The target is the lasso peptide biosynthesis B2 protein from Sphingomicrobium, or possibly one domain of it.

Target sequence: MSKRPGPLLLAETFGDLVAASLALRLRSFEAIVSGRDAPANLPQVAPHDAVMLERALKAWNRRLPWRTLCFEQGLAAERWLRRRGLASRLHYGAAGRGEGPVAHVWVTSGTVPVVGCEQAGEFVELAQFPHAEAPQSREN

Starting nanobody, numbered sequentially along the chain: QVQLQESGGGLVQPGGSLRLSCAASGTTIEYHRVGWYRQAPGKERELVASIRYDDDIKYAESVEGRFTISRDNVKNTLYLQMNSLKPEDTAMYYCRDFFHGSWGQGTQVTVSS

Every structure and every change in binding described here is a prediction, not a measurement.

## Arg96→Tyr

Swapping Arg96→Tyr in the binder's CDR3 is predicted to reduce binding sharply relative to the starting design. The arginine only grazes the target's Gly121 and Glu122, yet the tyrosine variant has no reliable docked position. Such light contacts don't explain so large a loss, though a long, rigid ring may simply fit poorly here.

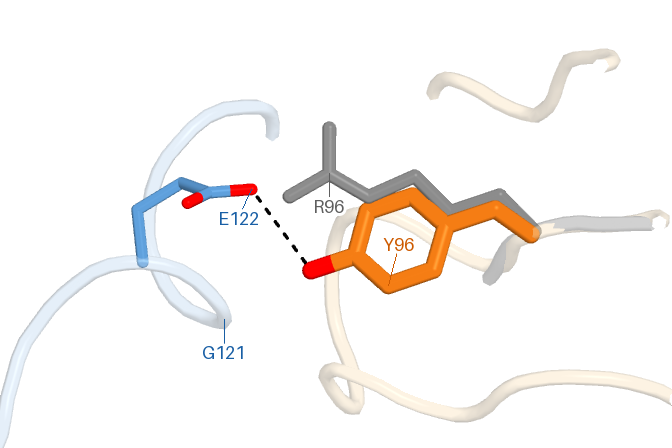
Arg96→Tyr beside the target's Gly121 and Glu122, with the old side chain in gray, the new one in orange and target residues in blue. Only one of the repeated predictions is pictured each time, with dashes for its possible hydrogen bonds; a bond that most other predictions lack is treated as absent in the text.

## Phe98→Trp

The Phe98→Trp variant is predicted to bind more loosely than the starting design. Phe98, also in CDR3, makes a backbone-to-backbone hydrogen bond with the target's Gly121. Tryptophan has the same backbone atoms, but the variant cannot be placed with confidence, which suggests that the side chain influences how this loop sits.

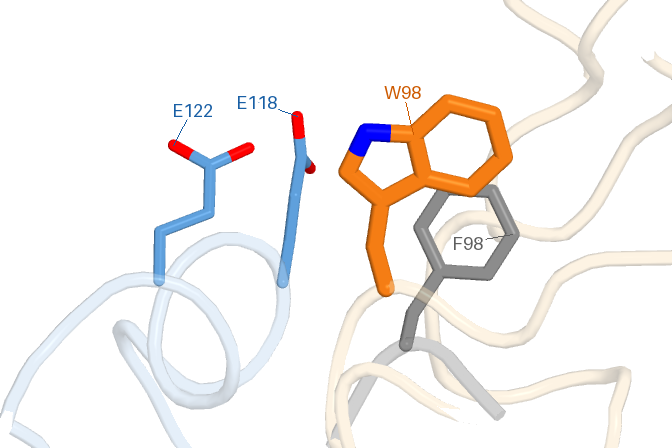
Phe98→Trp with the target's Glu118 and Glu122.

## Tyr31→Glu

With Tyr31→Glu, the modelled grip on the target is much weaker. This CDR1 tyrosine rests against the target's Pro47, Thr111 and Pro113, a largely nonpolar patch. The glutamate variant has no clear binding mode, plausibly because those residues offer little to compensate for burying a charge.

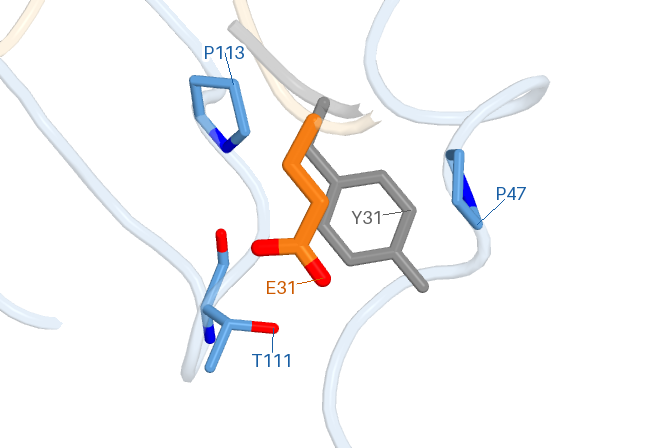
Tyr31→Glu laid onto the earlier design's pose, with the target's Pro47, Thr111 and Pro113.

## Arg96→His

According to the prediction, Arg96→His makes the binder about as good at holding the target as before. Histidine gives up the glancing contact with the target's Gly121 and Glu122 and finds no lasting replacement. That contact therefore seems dispensable, and tyrosine's trouble more likely came from its own shape. The starting design stays in place.

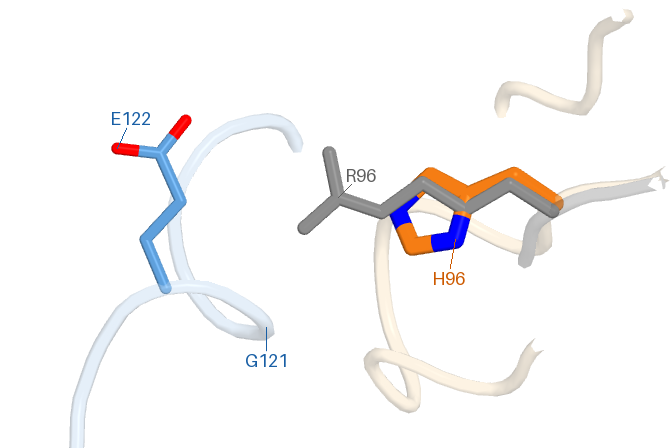
Arg96→His near the target's Gly121 and Glu122.

## Phe98→Leu

Phe98→Leu is expected to reduce binding. Leucine keeps the position hydrophobic, but where phenylalanine supports a backbone hydrogen bond to the target's Gly121, this variant's placement is uncertain. Since both a larger and a smaller side chain do worse, phenylalanine's particular shape may matter.

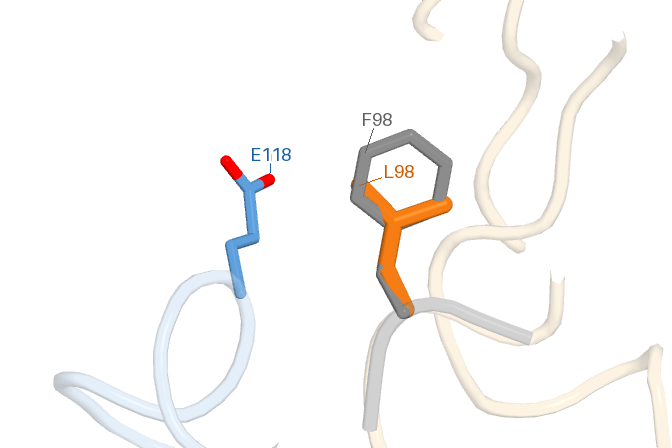
Phe98→Leu next to the target's Glu118.

## Asp54→Ala

Asp54→Ala, in CDR2, is predicted to bind more tightly than the starting design. The aspartate touches the target's Val51, forms a salt bridge with its Arg55 and hydrogen-bonds through the backbone to its Lys3. Alanine keeps only the backbone bond.

Why would losing a salt bridge help? Charged groups must shed water to pair up, and beside a nonpolar valine that may cost more than the pairing returns. This variant becomes the best design so far.

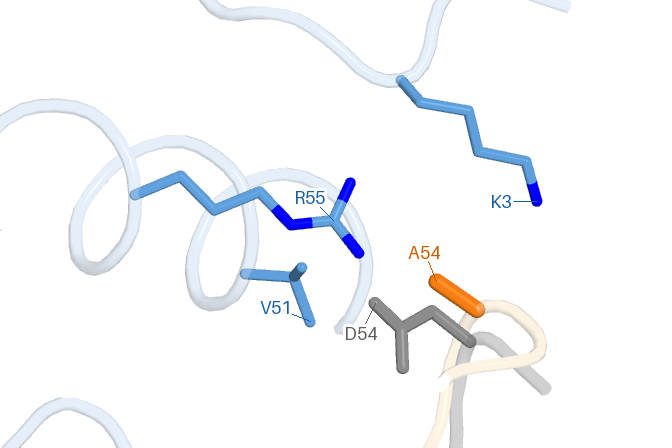
Asp54→Ala with the target's Lys3, Val51 and Arg55.

## Tyr53→Asn + Phe98→Ser

In the Tyr53→Asn + Phe98→Ser variant, predicted binding is far weaker than in the best design so far. In that design, the binder's Tyr53 lies against the target's helical Pro47, His48 and Val51, while Phe98 leans on Glu118 and keeps its backbone bond to Gly121. With both rings replaced by small polar groups, no convincing complex emerges. Lost packing is a likely cause, but the two swaps cannot be separated.

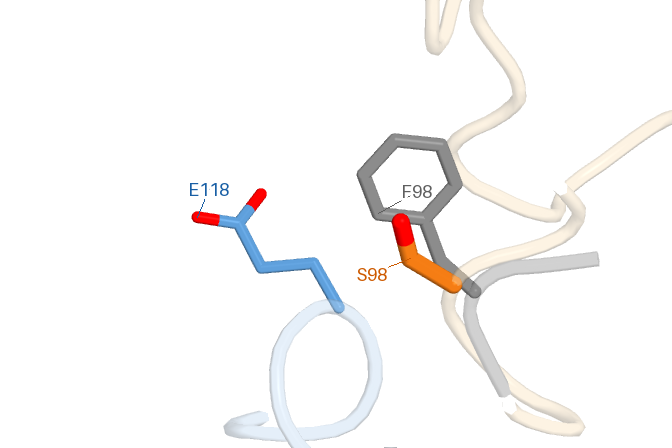
The Phe98→Ser swap beside the target's Glu118.

## Glu30→Arg + Ala54→Asp

The prediction has Glu30→Arg + Ala54→Asp making the binder much worse at holding the target. Glu30 has no persistent contact, Ala54 has its backbone bond to the target's Lys3, and the variant's docking is unresolved. Restoring aspartate undoes the earlier gain, but reversing the charge at binder position 30 may contribute too.

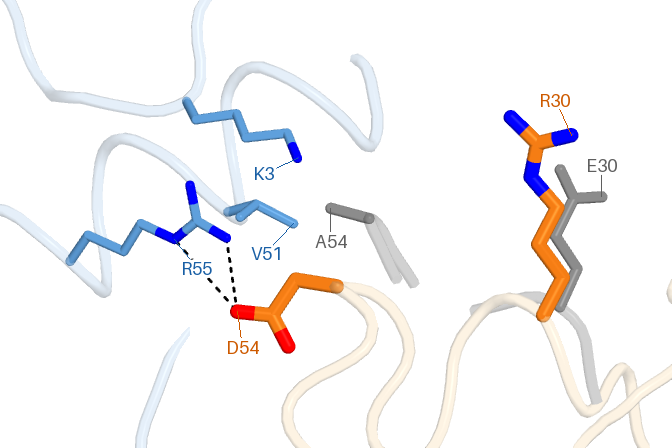
Glu30→Arg + Ala54→Asp, with the target's Lys3, Val51 and Arg55.

## Arg33→Asn

Arg33→Asn cuts computed binding steeply. This CDR1 arginine lies against the target's Glu118 and forms a salt bridge with it. Asparagine is short and neutral, so it offers neither the reach nor the charge, and the variant has no dependable position on the target.

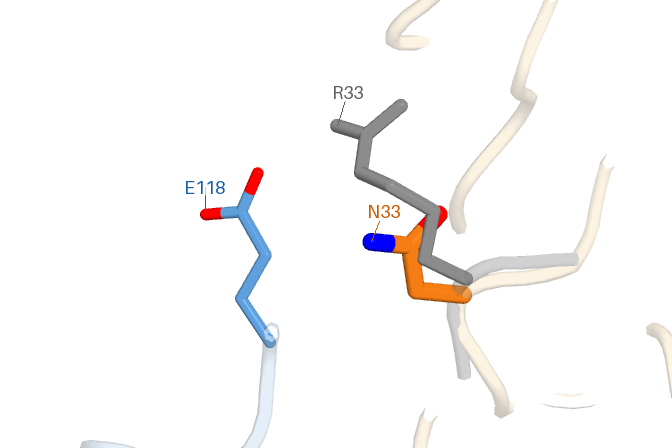
Arg33→Asn with the target's Glu118.

## Arg33→Gln

Arg33→Gln is expected to be far looser than the best design so far. Glutamine is longer than asparagine and can donate hydrogen bonds, yet the binding mode is again uncertain. A neutral amide seems a poor substitute for arginine's pairing with the target's Glu118.

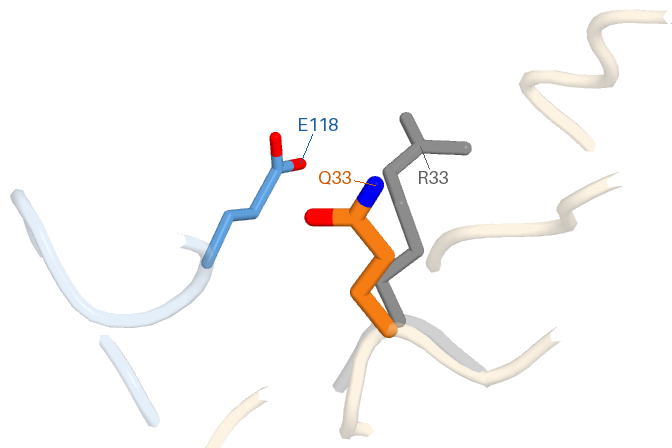
Arg33→Gln laid onto the earlier design's pose, with the target's Glu118.

## Ala54→Gly

With Ala54→Gly, the predicted hold on the target is stronger. Alanine's backbone bond to the target's Lys3 goes, and glycine makes no consistent contact in its place, so the contacts don't explain the gain. From aspartate to alanine to glycine, smaller has been better, perhaps because CDR2 gains room or backbone freedom. This is now the best design so far.

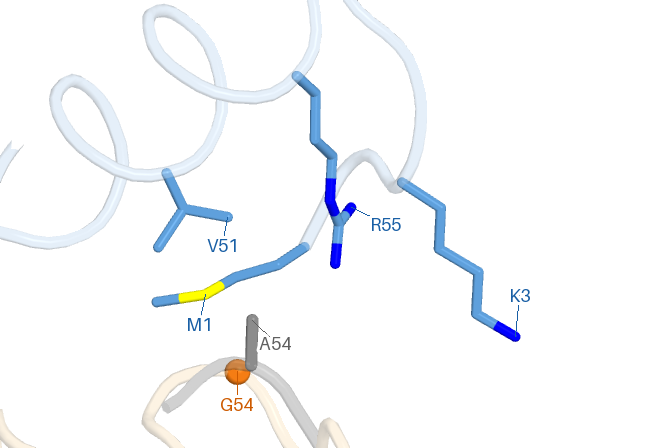
Ala54→Gly with the target's Met1, Lys3, Val51 and Arg55.

## Arg33→Tyr

According to the prediction, Arg33→Tyr leaves the binder much worse at holding the target. Tyrosine supplies bulk and a hydroxyl but cannot form the salt bridge with the target's Glu118, and no trustworthy docking results. Neutral replacements of quite different sizes all fare badly, pointing to a need for positive charge here.

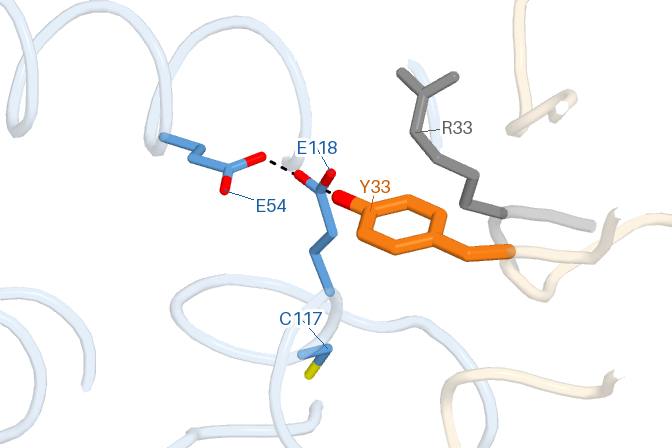
Arg33→Tyr with the target's Glu54, Cys117 and Glu118.

## Asp55→Glu + Phe98→Arg

Asp55→Glu + Phe98→Arg is expected to reduce binding. Binder position 55 has no stable contact before or after. Arg98 keeps the backbone bond to the target's Gly121 and gains a salt bridge with Glu122, but loses phenylalanine's packing on Glu118. Elsewhere, the binder's Tyr53 picks up contact with the target's Val51.

Neither swap is isolated, but the result fits the other replacements of Phe98: the ring may be worth more than a new charge pair.

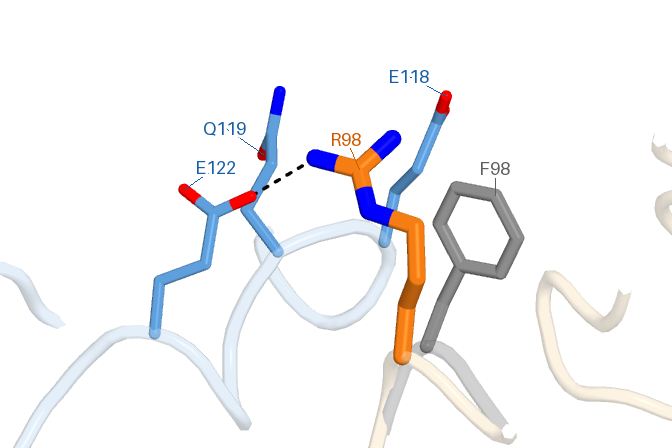
The Phe98→Arg swap with the target's Glu118, Gln119 and Glu122.

## Gly101→Tyr

Gly101→Tyr is predicted to bind far more loosely than the best design so far. This CDR3 glycine just brushes the target's Gly121, and the tyrosine variant cannot be positioned reliably. A large ring may crowd the approach to the target's helix, or the loop may need a backbone shape that favors glycine.

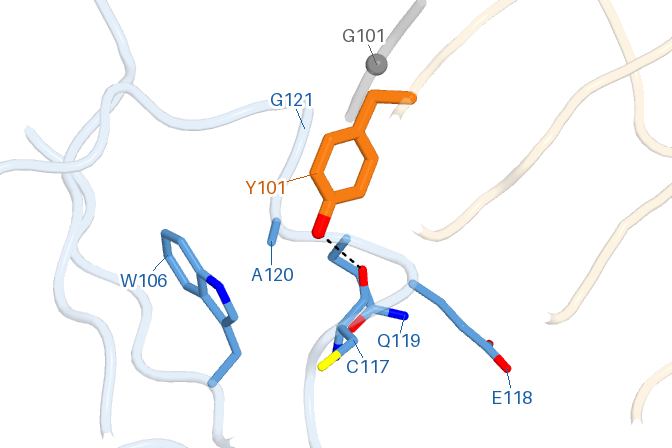
Gly101→Tyr with the target's Trp106 and the stretch from Cys117 to Gly121.

## Tyr31→Leu + Phe99→Tyr

In the Tyr31→Leu + Phe99→Tyr variant, modelled binding is much stronger. Just before the swap, Tyr31 sits on the target's Pro47 and Pro113; leucine sits on Pro47 and Thr111, a compact hydrophobic match for that patch. Tyr99 keeps phenylalanine's packing on the target's Trp106, Thr108, Cys117 and Ala120, along with the backbone bond to Gly121, while contact with Arg138 drops away.

These modest shifts don't account for the size of the gain, and neither swap can be credited alone. Both carry forward in the best design so far.

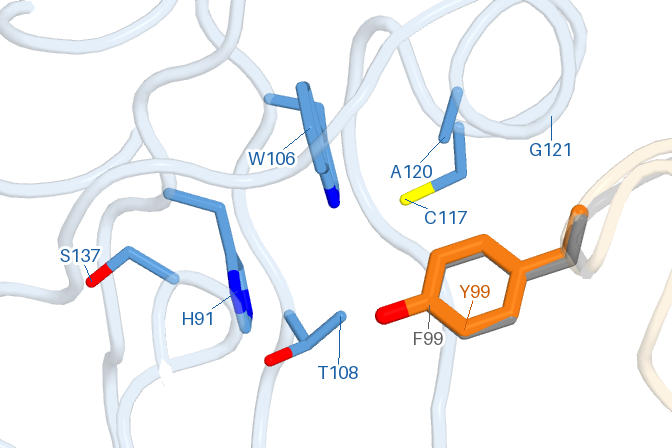
The Phe99→Tyr swap amid the target's His91, Trp106, Thr108, Cys117, Ala120 and Gly121.

## Leu31→Met + Gly54→Asp

The prediction has Leu31→Met + Gly54→Asp greatly weakening the binder's hold. Methionine leaves the target's Pro47 and Thr111 for Val112. Where glycine only skims the target's Lys3, aspartate again touches Val51 and pairs with Arg55.

The effects spread: the binder's His32 loses the target's Pro113, Tyr53 loses His48, and the binder's Arg52 ends up near the like-charged Arg55, as it was in the starting design. Either swap could be responsible, but the regained salt bridge does not offset the damage.

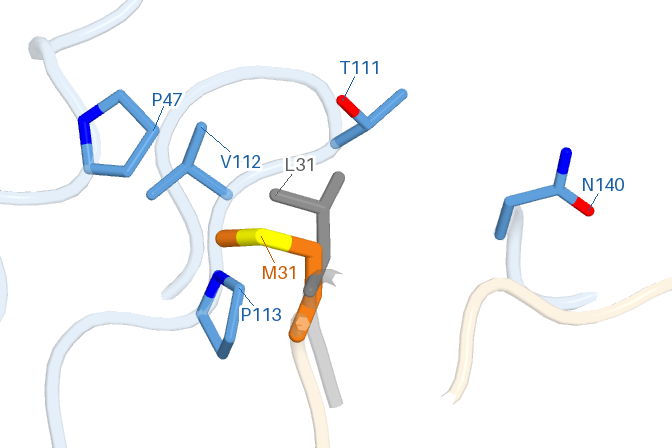
The Leu31→Met swap with the target's Pro47, Thr111, Val112 and Pro113.

## Tyr99→Trp

Tyr99→Trp is predicted to reduce binding heavily. Tyrosine nestles between the target's strand residues Trp106 and Thr108 and its helical Cys117 and Ala120, with a backbone bond to Gly121. The tryptophan variant has no well-defined placement. The site accommodates phenylalanine and tyrosine, so a double ring is probably too large.

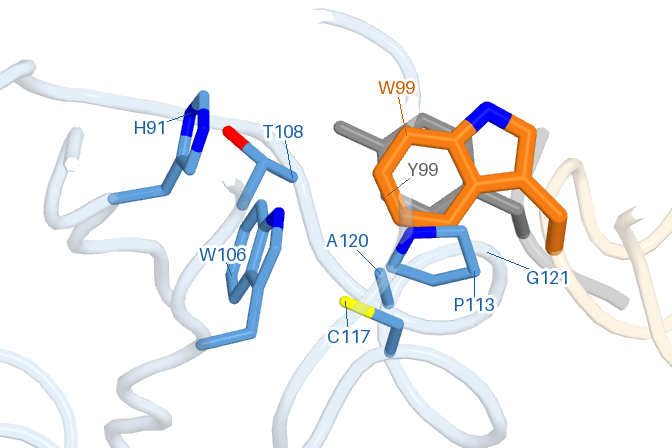
Tyr99→Trp with the target's His91, Trp106, Thr108, Cys117, Ala120 and Gly121.

## Gly101→Thr

Gly101→Thr is expected to be looser than the best design so far. Threonine turns glycine's faint touch on the target's Gly121 into real packing and adds a hydrogen bond to Glu139, so the contacts alone don't explain the loss. As with tyrosine, a side chain here may cost the loop space or flexibility.

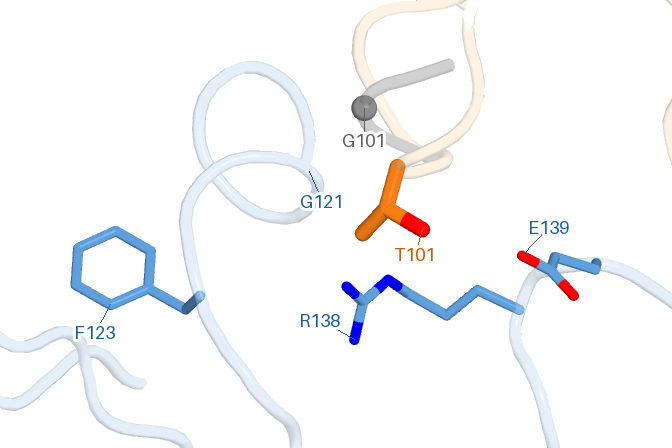
Gly101→Thr with the target's Gly121, Phe123, Arg138 and Glu139.

## What this target wants

The best design overall carries Tyr31→Leu + Asp54→Gly + Phe99→Tyr. It is predicted to bind far better than the starting nanobody, and its interface is modelled with confidence.

Final sequence: QVQLQESGGGLVQPGGSLRLSCAASGTTIELHRVGWYRQAPGKERELVASIRYGDDIKYAESVEGRFTISRDNVKNTLYLQMNSLKPEDTAMYYCRDFYHGSWGQGTQVTVSS

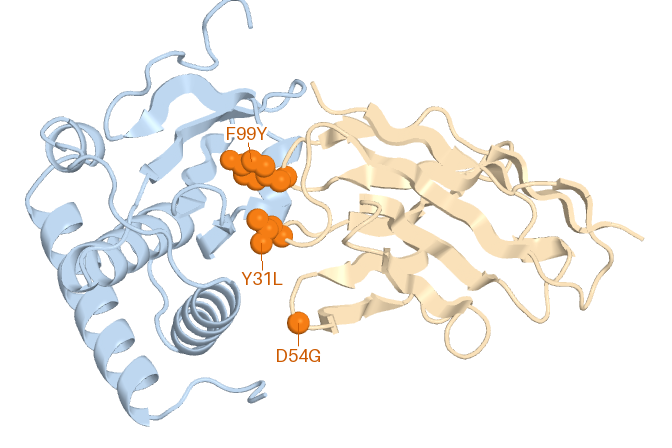
The whole final complex, with the target in pale blue, the binder in pale orange and the side chains that differ from the start as orange spheres.

The predictions favor positive charge facing the target's acidic residues. The binder's Arg33 pairs with Glu118, and every neutral replacement tried does much worse. Arg52, never varied, pairs with the target's Glu54 and Glu118.

In CDR3, they favor single aromatic rings: Phe98 against the target's Glu118, and Tyr99 among Trp106, Thr108, Cys117 and Ala120, with both backbones bonded to Gly121. Around the target's Pro47, the favored design uses uncharged packing, with Leu31 also reaching Thr111, Tyr53 reaching His48 and Val51, and nearby His32 resting on Pro113. Leu31 and Tyr99 are supported only as a pair.

Glycine is preferred at binder positions 54 and 101, while position 96 accepts arginine or histidine. The predictions argue against glutamate at 31, aspartate at 54, tyrosine at 96 and tryptophan at 98 or 99. They also caution against chasing salt bridges and hydrogen bonds for their own sake, since several variants gain one and are still expected to bind less well.